The target is a HEPN domain-containing protein from Hymenobacter.

Target sequence: MPRNKAGYCMLPKTPEQKRVAMSMLTADRDMEAAETLLQASPHLYENIGFHCQQATEKYLKAVLVASSLPTPFIHDLTKLLLPLVQANLIQFSHQDLVEAAILNEFGVELRYETDDDPSYTSADLLTMATRFQTKLRPLAQAFLI

Starting minibinder: MTSMEKRAKLQVLLIEIVASGKPDEEKEKQVRELYATMTEESREKYKRKFSSFFVNVLEKVLQ

Backbone model:
Amino acid sequence: MPRNKAGYCMLPKTPEQKRVAMSMLTADRDMEAAETLLQASPHLYENIGFHCQQATEKYLKAVLVASSLPTPFIHDLTKLLLPLVQANLIQFSHQDLVEAAILNEFGVELRYETDDDPSYTSADLLTMATRFQTKLRPLAQAFLI
Amino acid sequence: MTSMEKRAKLQVLLIEIVASGKPDEEKEKQVRELYATMTEESREKYKRKFSSFFVNVLEKVLQ
Repeated sequence: MPRNKAGYCMLPKTPEQKRVAMSMLTADRDMEAAETLLQASPHLYENIGFHCQQATEKYLKAVLVASSLPTPFIHDLTKLLLPLVQANLIQFSHQDLVEAAILNEFGVELRYETDDDPSYTSADLLTMATRFQTKLRPLAQAFLI
Repeated sequence: MTSMEKRAKLQVLLIEIVASGKPDEEKEKQVRELYATMTEESREKYKRKFSSFFVNVLEKVLQ
């Protein structure tokens, strides 16, 4: 029988589990896109940043759904992480908050045209997204088990 | 410090105020104090960029 993880065939998934699974799948694909671009075309700074921001956004939304918290249709990472902080569900360091704000620069609604050189490389952006993946993805995956 | 870093620091300060667990009146006071350090151009820019989550606090400060 086909299985969604570890070869297990589960009872019918709830609408929330289906949303979490889809958000995780698409977030994983954004991470793969960012990793692939970094290896092949590291000069595509804003494209890499976009995928890093999208991955983090989708992981945050997956955890919000899994936590039964409002999941607004927005792209702002700091707005998405705030309910998790206020509910004491996840410990976000000051560094986590700074990095979410940096990744926000590459999101659709918050994209800015920079007027000076950025302090961060494409590799730095991927490192930030990877740290969010490491913190968030296991929580979303646990909801599916 | 780059423009990106300055914007990131402002966002973090606002998040830390909102997440502080303090009464809404104290949060409003702290946002007003932060906005007093900003130019008129910056205040208007951030009013348009913040979500409904921050909108009530920011609108009180800007009105």

All structures and binding effects described here come from computation, not from experiment.

## Trial 1: I15S and F53M

What happens with I15S in the binder's first helix and F53M in its fourth?

Result: Predicted affinity is lower, and the starting design remains the parent. Ile15 rests against the target's Thr78, Leu82 and Leu97, while Phe53 has no lasting contact. A small, polar serine probably covers that greasy patch poorly, though the variant has no reliable pose to inspect.

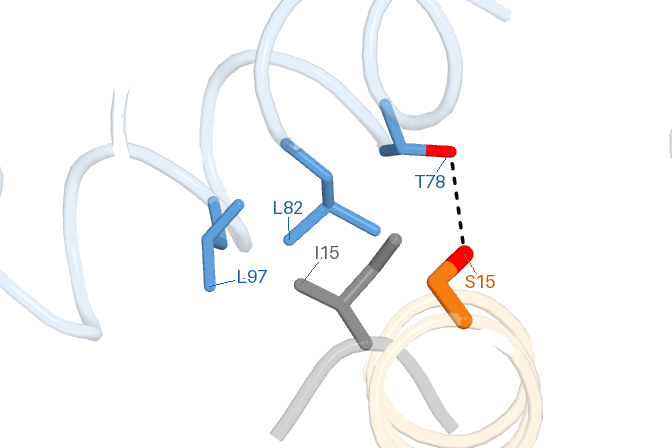
I15S beside target Thr78, Leu82 and Leu97, with the old side chain gray, the new one orange and the target's residues blue. In every panel, a dashed line is a polar contact in that particular model; the discussion ignores those that don't recur across predictions.

## Trial 2: E5Q and F54W

How does the binder fare with E5Q in helix 1 and F54W in helix 4?

Result: Predicted affinity is much higher, and both changes enter the parent. Phe54 has no steady partner, but in a shifted pose Trp54 hydrogen-bonds to the target's Asp76 and Thr78 and lies against Thr78 and Leu82. Its larger ring offers both nonpolar surface and a hydrogen-bond donor, which seems to suit this mixed patch. Position 5 moves from target Ser119 to Tyr120 and may also contribute.

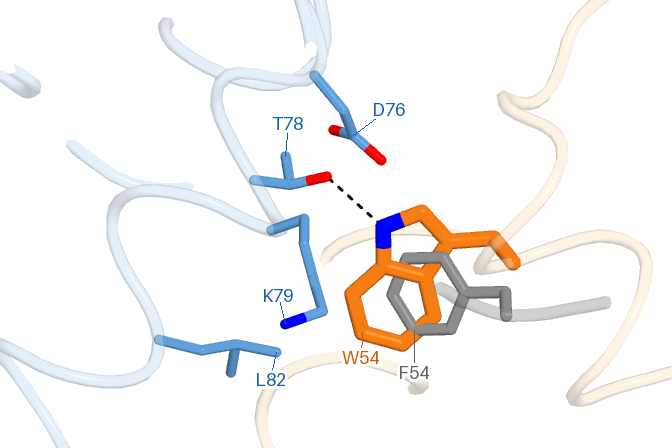
F54W near target Asp76, Thr78, Lys79 and Leu82, with the old binder laid onto the new pose.

## Trial 3: Q11A and K49L

What do Q11A in helix 1 and K49L in helix 3 do?

Result: They leave predicted affinity far lower, so the parent stays. Gln11 reaches the target's Thr78 and Ala101, whereas the short alanine only grazes Ala101. Lys49 lies against target Glu113, but leucine finds no stable partner, and the pose shifts. Either loss could matter.

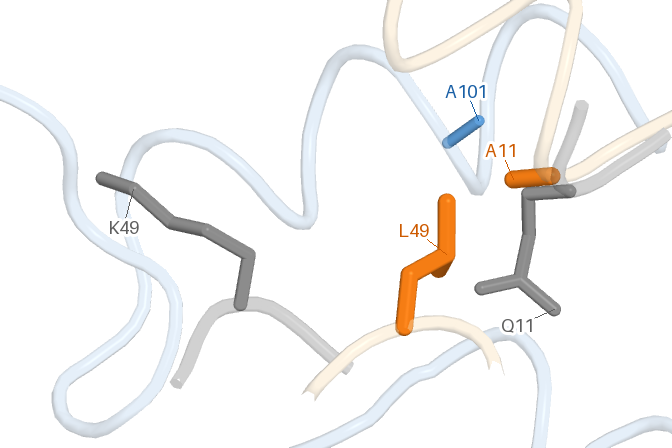
K49L and Q11A with target Ala101, the old binder overlaid on the new pose.

## Trial 4: K49L and F53Q

What if K49L comes with F53Q?

Result: The pair is dropped, with much lower predicted affinity. Leu49 trades the target's Glu113 for Leu110 and Tyr112, including a backbone hydrogen bond to the latter. In this parent, Phe53 leans on target Lys79 and Leu82, and glutamine holds neither. The new contacts apparently cannot make up for losing a ring and a charge.

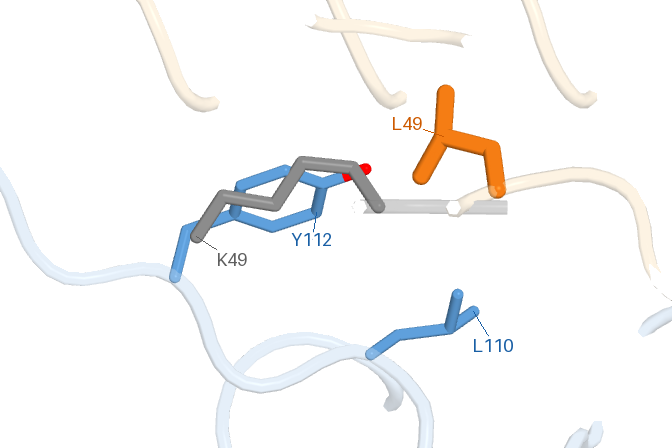
K49L beside target Leu110 and Tyr112, the old binder superimposed on the new pose.

## Trial 5: V12I and F53H

How do V12I in helix 1 and F53H affect the design?

Result: Predicted affinity falls far below the parent's, and neither is kept. Val12 nestles among the target's His94, Leu97 and Val98, where isoleucine may be too bulky. Histidine is more polar than Phe53 and may suit target Leu82 less well. With no dependable pose, both ideas are guesses.

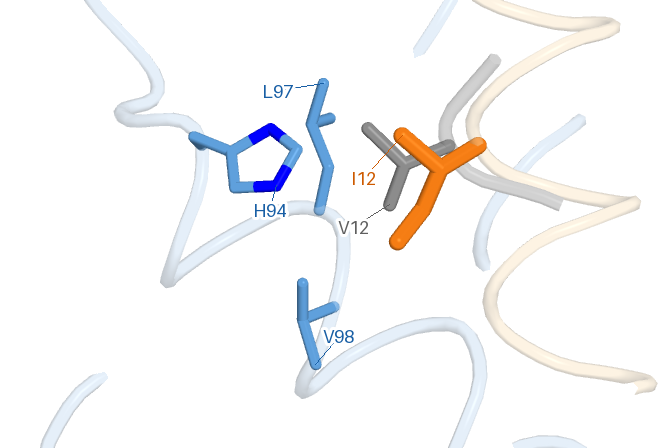
V12I with target His94, Leu97 and Val98.

## Trial 6: Q11T and W54F

What follows from pairing Q11T with the reversal W54F?

Result: Predicted affinity is much lower, and the parent stands. Thr11 retains the glutamine's packing against target Thr78 and Ala101. Phe54, however, gives up the tryptophan's hydrogen bonds and packing around target Asp76, Thr78 and Leu82, making it the likelier cause. The binder's Arg48 also loses its salt bridge to target Glu113.

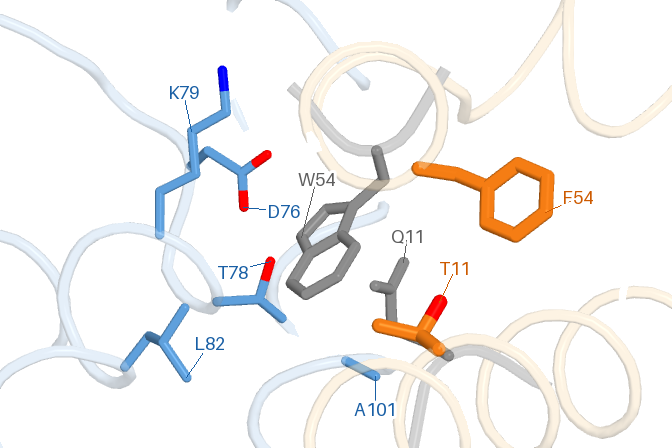
W54F and Q11T among target Asp76, Thr78, Lys79, Leu82 and Ala101.

## Trial 7: I15S and F53W

Where does I15S lead when combined with F53W?

Result: The variant is set aside, its predicted affinity far lower. In the parent, Ile15 meets target Thr78, and Phe53 meets target Lys79 and Leu82. Serine removes nonpolar surface and tryptophan may crowd its neighbors, but the pose is too uncertain to tell.

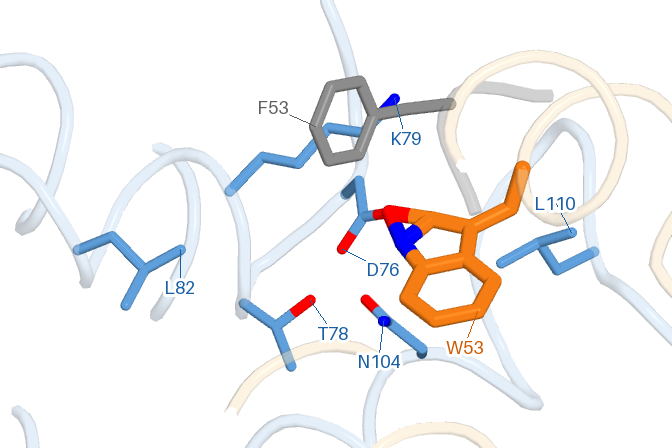
F53W with target Asp76, Thr78, Lys79, Leu82, Asn104 and Leu110.

## Trial 8: F50L and S51L

What about F50L and S51L, in the loop between helices 3 and 4?

Result: The two leucines give much lower predicted affinity and are discarded. Ser51 hydrogen-bonds to the target's Asp76, and Phe50 brushes its Leu110. Neither replacement keeps a steady contact. A small hydroxyl group is plausibly a better neighbor for aspartate than a branched hydrocarbon.

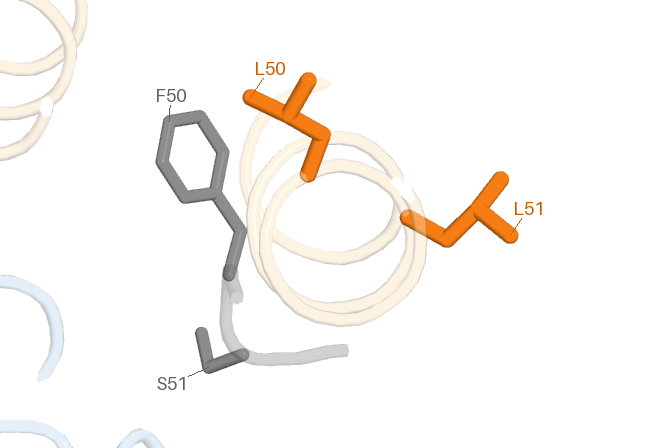
S51L and F50L, with the old binder laid onto the new pose and no target residue near enough to draw.

## Trial 9: A19L and R48L

How does the design respond to A19L in helix 1 and R48L in helix 3?

Result: Predicted affinity is far lower, leaving the parent in place. Leu19 sits snugly against the target's Leu82, Val85 and Gln86, which alanine hardly reaches. But Leu48 cannot form the arginine's salt bridge to target Glu113, and that loss may outweigh the added packing.

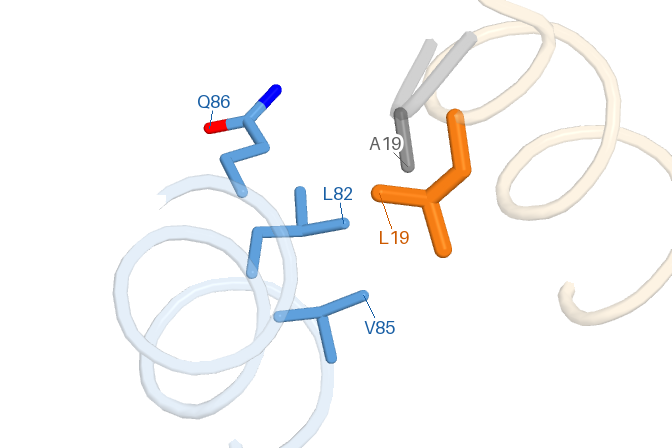
A19L against target Leu82, Val85 and Gln86.

## Trial 10: R7E and F50L

What is the effect of R7E in helix 1 together with F50L?

Result: Neither is retained, as predicted affinity is much lower. Arg7 forms salt bridges with the target's Glu105 and Asp115, so a glutamate here would probably be repelled. Phe50 only skims target Leu110, but no trustworthy pose emerges to separate the two effects.

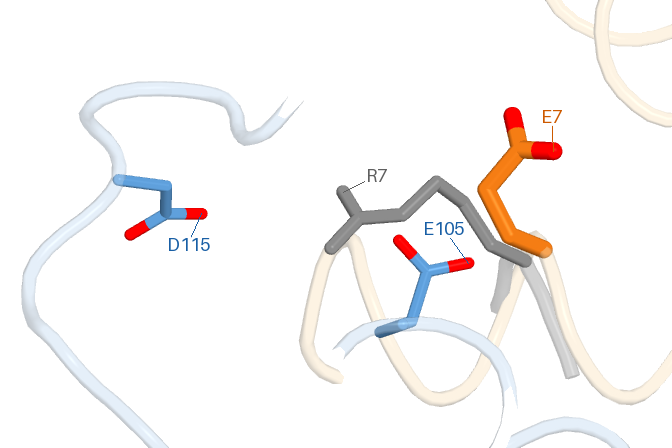
R7E near target Glu105 and Asp115.

## Trial 11: K49L and W54F

What happens when K49L and W54F come together?

Result: Predicted affinity ends up far lower, and the parent is unchanged. The pose shifts, with position 49 leaving target Glu113 for a faint touch on Tyr112. Phe54 again fails to hold the target's Asp76, Thr78 and Leu82, supporting the idea that this patch favors tryptophan.

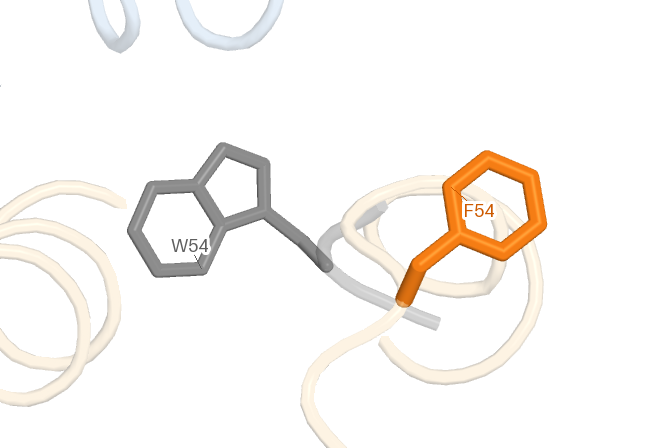
W54F, with the old binder overlaid on the new pose and no target residue within drawing range.

## Trial 12: A8S and S51L

How do A8S in helix 1 and S51L play out?

Result: With much lower predicted affinity, the pair is rejected. Ala8 lightly touches the target's Val98, Ala101 and Ile102, a nonpolar setting that may not suit a hydroxyl. S51L removes a hydroxyl beside target Asp76. These clues come from the parent, since the variant cannot be placed reliably.

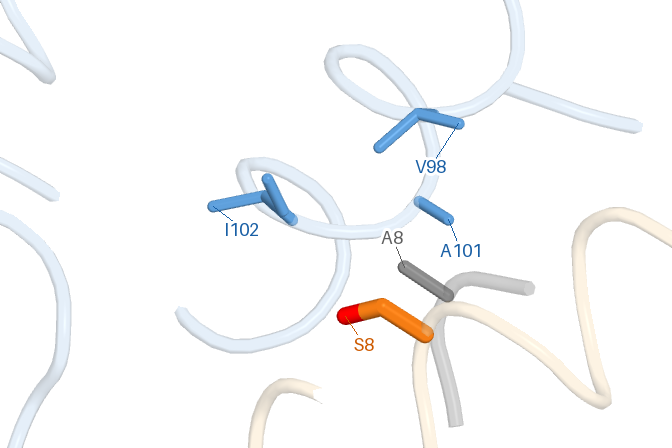
A8S beside target Val98, Ala101 and Ile102.

## Trial 13: M4R and K9E

What comes of M4R and K9E, both in helix 1?

Result: Predicted affinity is higher, and this design becomes the parent. Like methionine, Arg4 lies against the target's Phe106 and Tyr120, but it adds a salt bridge to Glu105, a hydrogen bond to Tyr45 and contact with Ile102. Its long stem and charged tip seem well matched to this aromatic, acidic region. Glu9 hydrogen-bonds to target His94, where lysine has no steady contact, so either change could supply the gain.

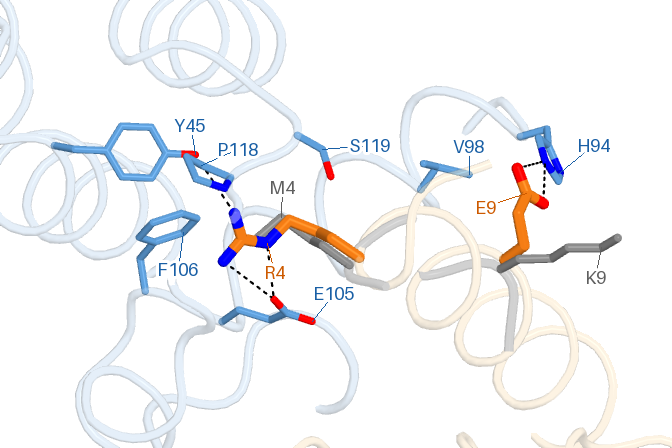
M4R and K9E with target Tyr45, His94, Val98, Glu105, Phe106, Pro118 and Ser119.

## Trial 14: Q11A and K49L

How do Q11A and K49L behave in this parent?

Result: Predicted affinity is again far lower, and both are dropped. Alanine loses target Thr78 and scarcely reaches Ala101. Lys49 now has a salt bridge to target Asp115, which leucine exchanges for a glancing contact with Tyr112. Lost reach and lost charge are both plausible costs.

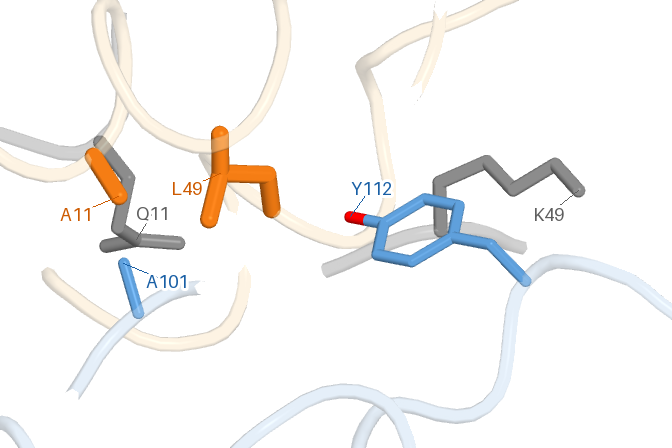
K49L and Q11A with target Ala101 and Tyr112, the old binder superimposed on the new pose.

## Trial 15: I15R and R48Y

What do I15R and R48Y bring?

Result: They bring much lower predicted affinity, so the parent holds. In a shifted pose, position 15 leaves target Leu97, and its arginine pairs with Asp76 but sits near the positive Lys79. Tyr48 loses the salt bridge to target Glu113. Repulsion and the lost contacts probably outweigh the new charge pair.

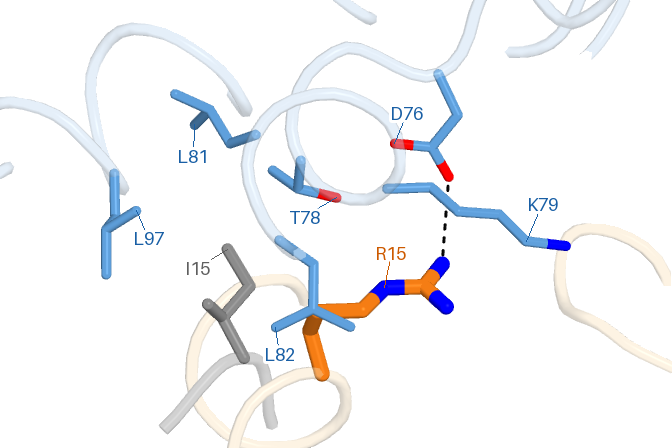
I15R among target Asp76, Thr78, Lys79, Leu81, Leu82 and Leu97.

## Trial 16: S3A and K49L

What if S3A, early in helix 1, accompanies K49L?

Result: Predicted affinity is far lower, and neither carries forward. Ser3 has no steady contact to lose, and alanine just brushes target Asp117. Leu49 rests on target Glu113 but forfeits the salt bridge to Asp115. With so little happening at position 3, the missing lysine is the likely explanation.

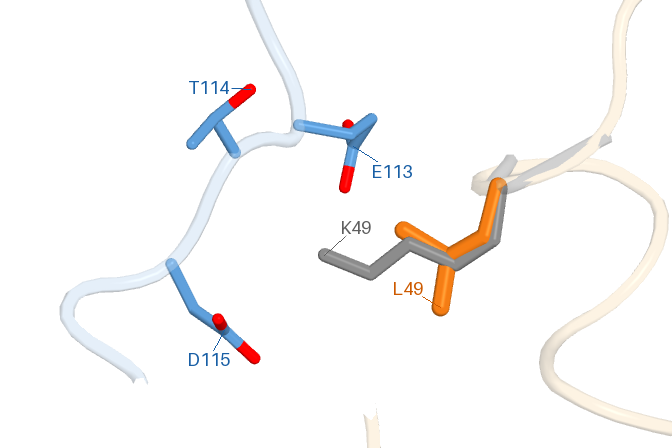
K49L beside target Glu113, Thr114 and Asp115.

## Trial 17: R4M and K49L

How does the reversal R4M combine with K49L?

Result: The parent stays, as the variant's predicted affinity is much lower. Met4 still touches the target's Glu105 and Tyr120 but lacks the arginine's salt bridge and its hydrogen bond to Tyr45. Leu49 loses target Asp115 and only grazes Leu110. Removing two positive charges likely worsens the match to this acidic surface.

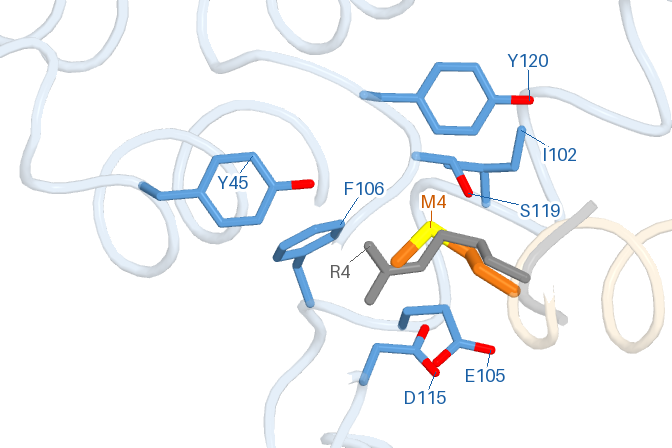
R4M with target Tyr45, Ile102, Glu105, Phe106, Asp115, Ser119 and Tyr120.

## Trial 18: E16K and K27L

What happens with E16K in helix 1 and K27L in helix 2?

Result: Predicted affinity is higher, and both join the parent. Glu16 hardly meets the target's His94 and Leu97, whereas the longer Lys16 hydrogen-bonds to His94. Elsewhere, Gln11 gains a hydrogen bond to target Thr78, and Lys49 gains backbone-mediated ones to target Asn104 and Glu105. Position 27 has no steady contact before or after, so contacts do not explain any part it plays.

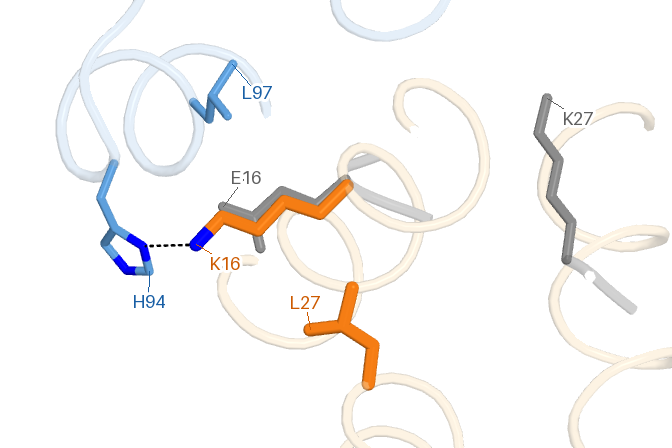
E16K and K27L with target His94 and Leu97.

## Trial 19: F53Q and W54D

What do the neighboring changes F53Q and W54D do?

Result: Predicted affinity is far lower, and the parent is kept. The two rings cover the target's Lys79 and Leu82, with Trp54 also bonding to Thr78. Gln53 makes no lasting contact, while Asp54 pairs with target Lys79 but lies near the negative Asp76. That salt bridge appears a poor substitute for aromatic packing.

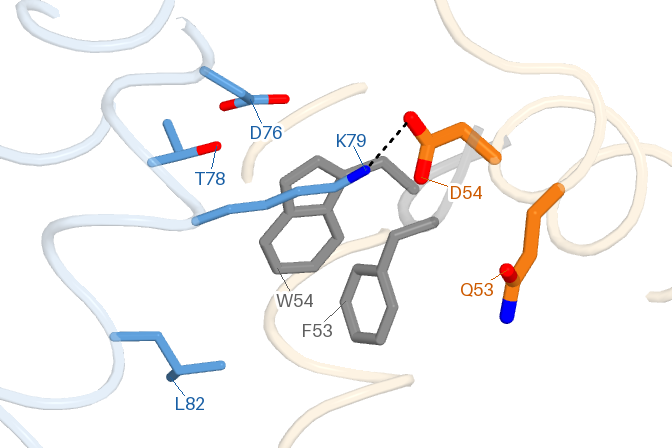
W54D and F53Q near target Asp76, Thr78, Lys79 and Leu82.

## What this target wants

The best design comes from trial 18. It carries M4R, E5Q, K9E, E16K, K27L and F54W, and has a confidently modelled interface and much higher predicted affinity than the start.

Final sequence: MTSRQKRAELQVLLIKIVASGKPDEELEKQVRELYATMTEESREKYKRKFSSFWVNVLEKVLQ

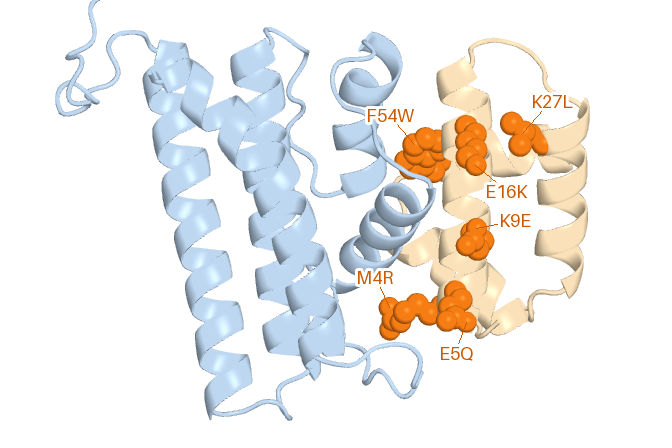
The final complex, with the target pale blue, the binder pale orange and side chains that differ from the start as orange spheres.

Because changes come in pairs, each position's role is an inference. The predictions favor aromatic cover for the target's Thr78, Lys79 and Leu82, supplied by the binder's Phe53 and hydrogen-bonding Trp54, with a small polar Ser51 beside target Asp76.

They also favor positive side chains facing the target's acidic Glu105, Glu113 and Asp115: the binder's Arg4, Arg7, Arg48 and Lys49. Along helix 1, nonpolar Val12 and Ile15 cover the area around target Leu97, Gln11 spans target Thr78 and Ala101, and Glu9 and Lys16 offer hydrogen bonds to target His94.

The predictions argue against removing or reversing those positive charges at the acidic patch, replacing Phe53 or Trp54, and putting polar residues at binder position 15. Charges placed near target Asp76 and Lys79 also look risky, since a side chain attracted to one can be repelled by the other.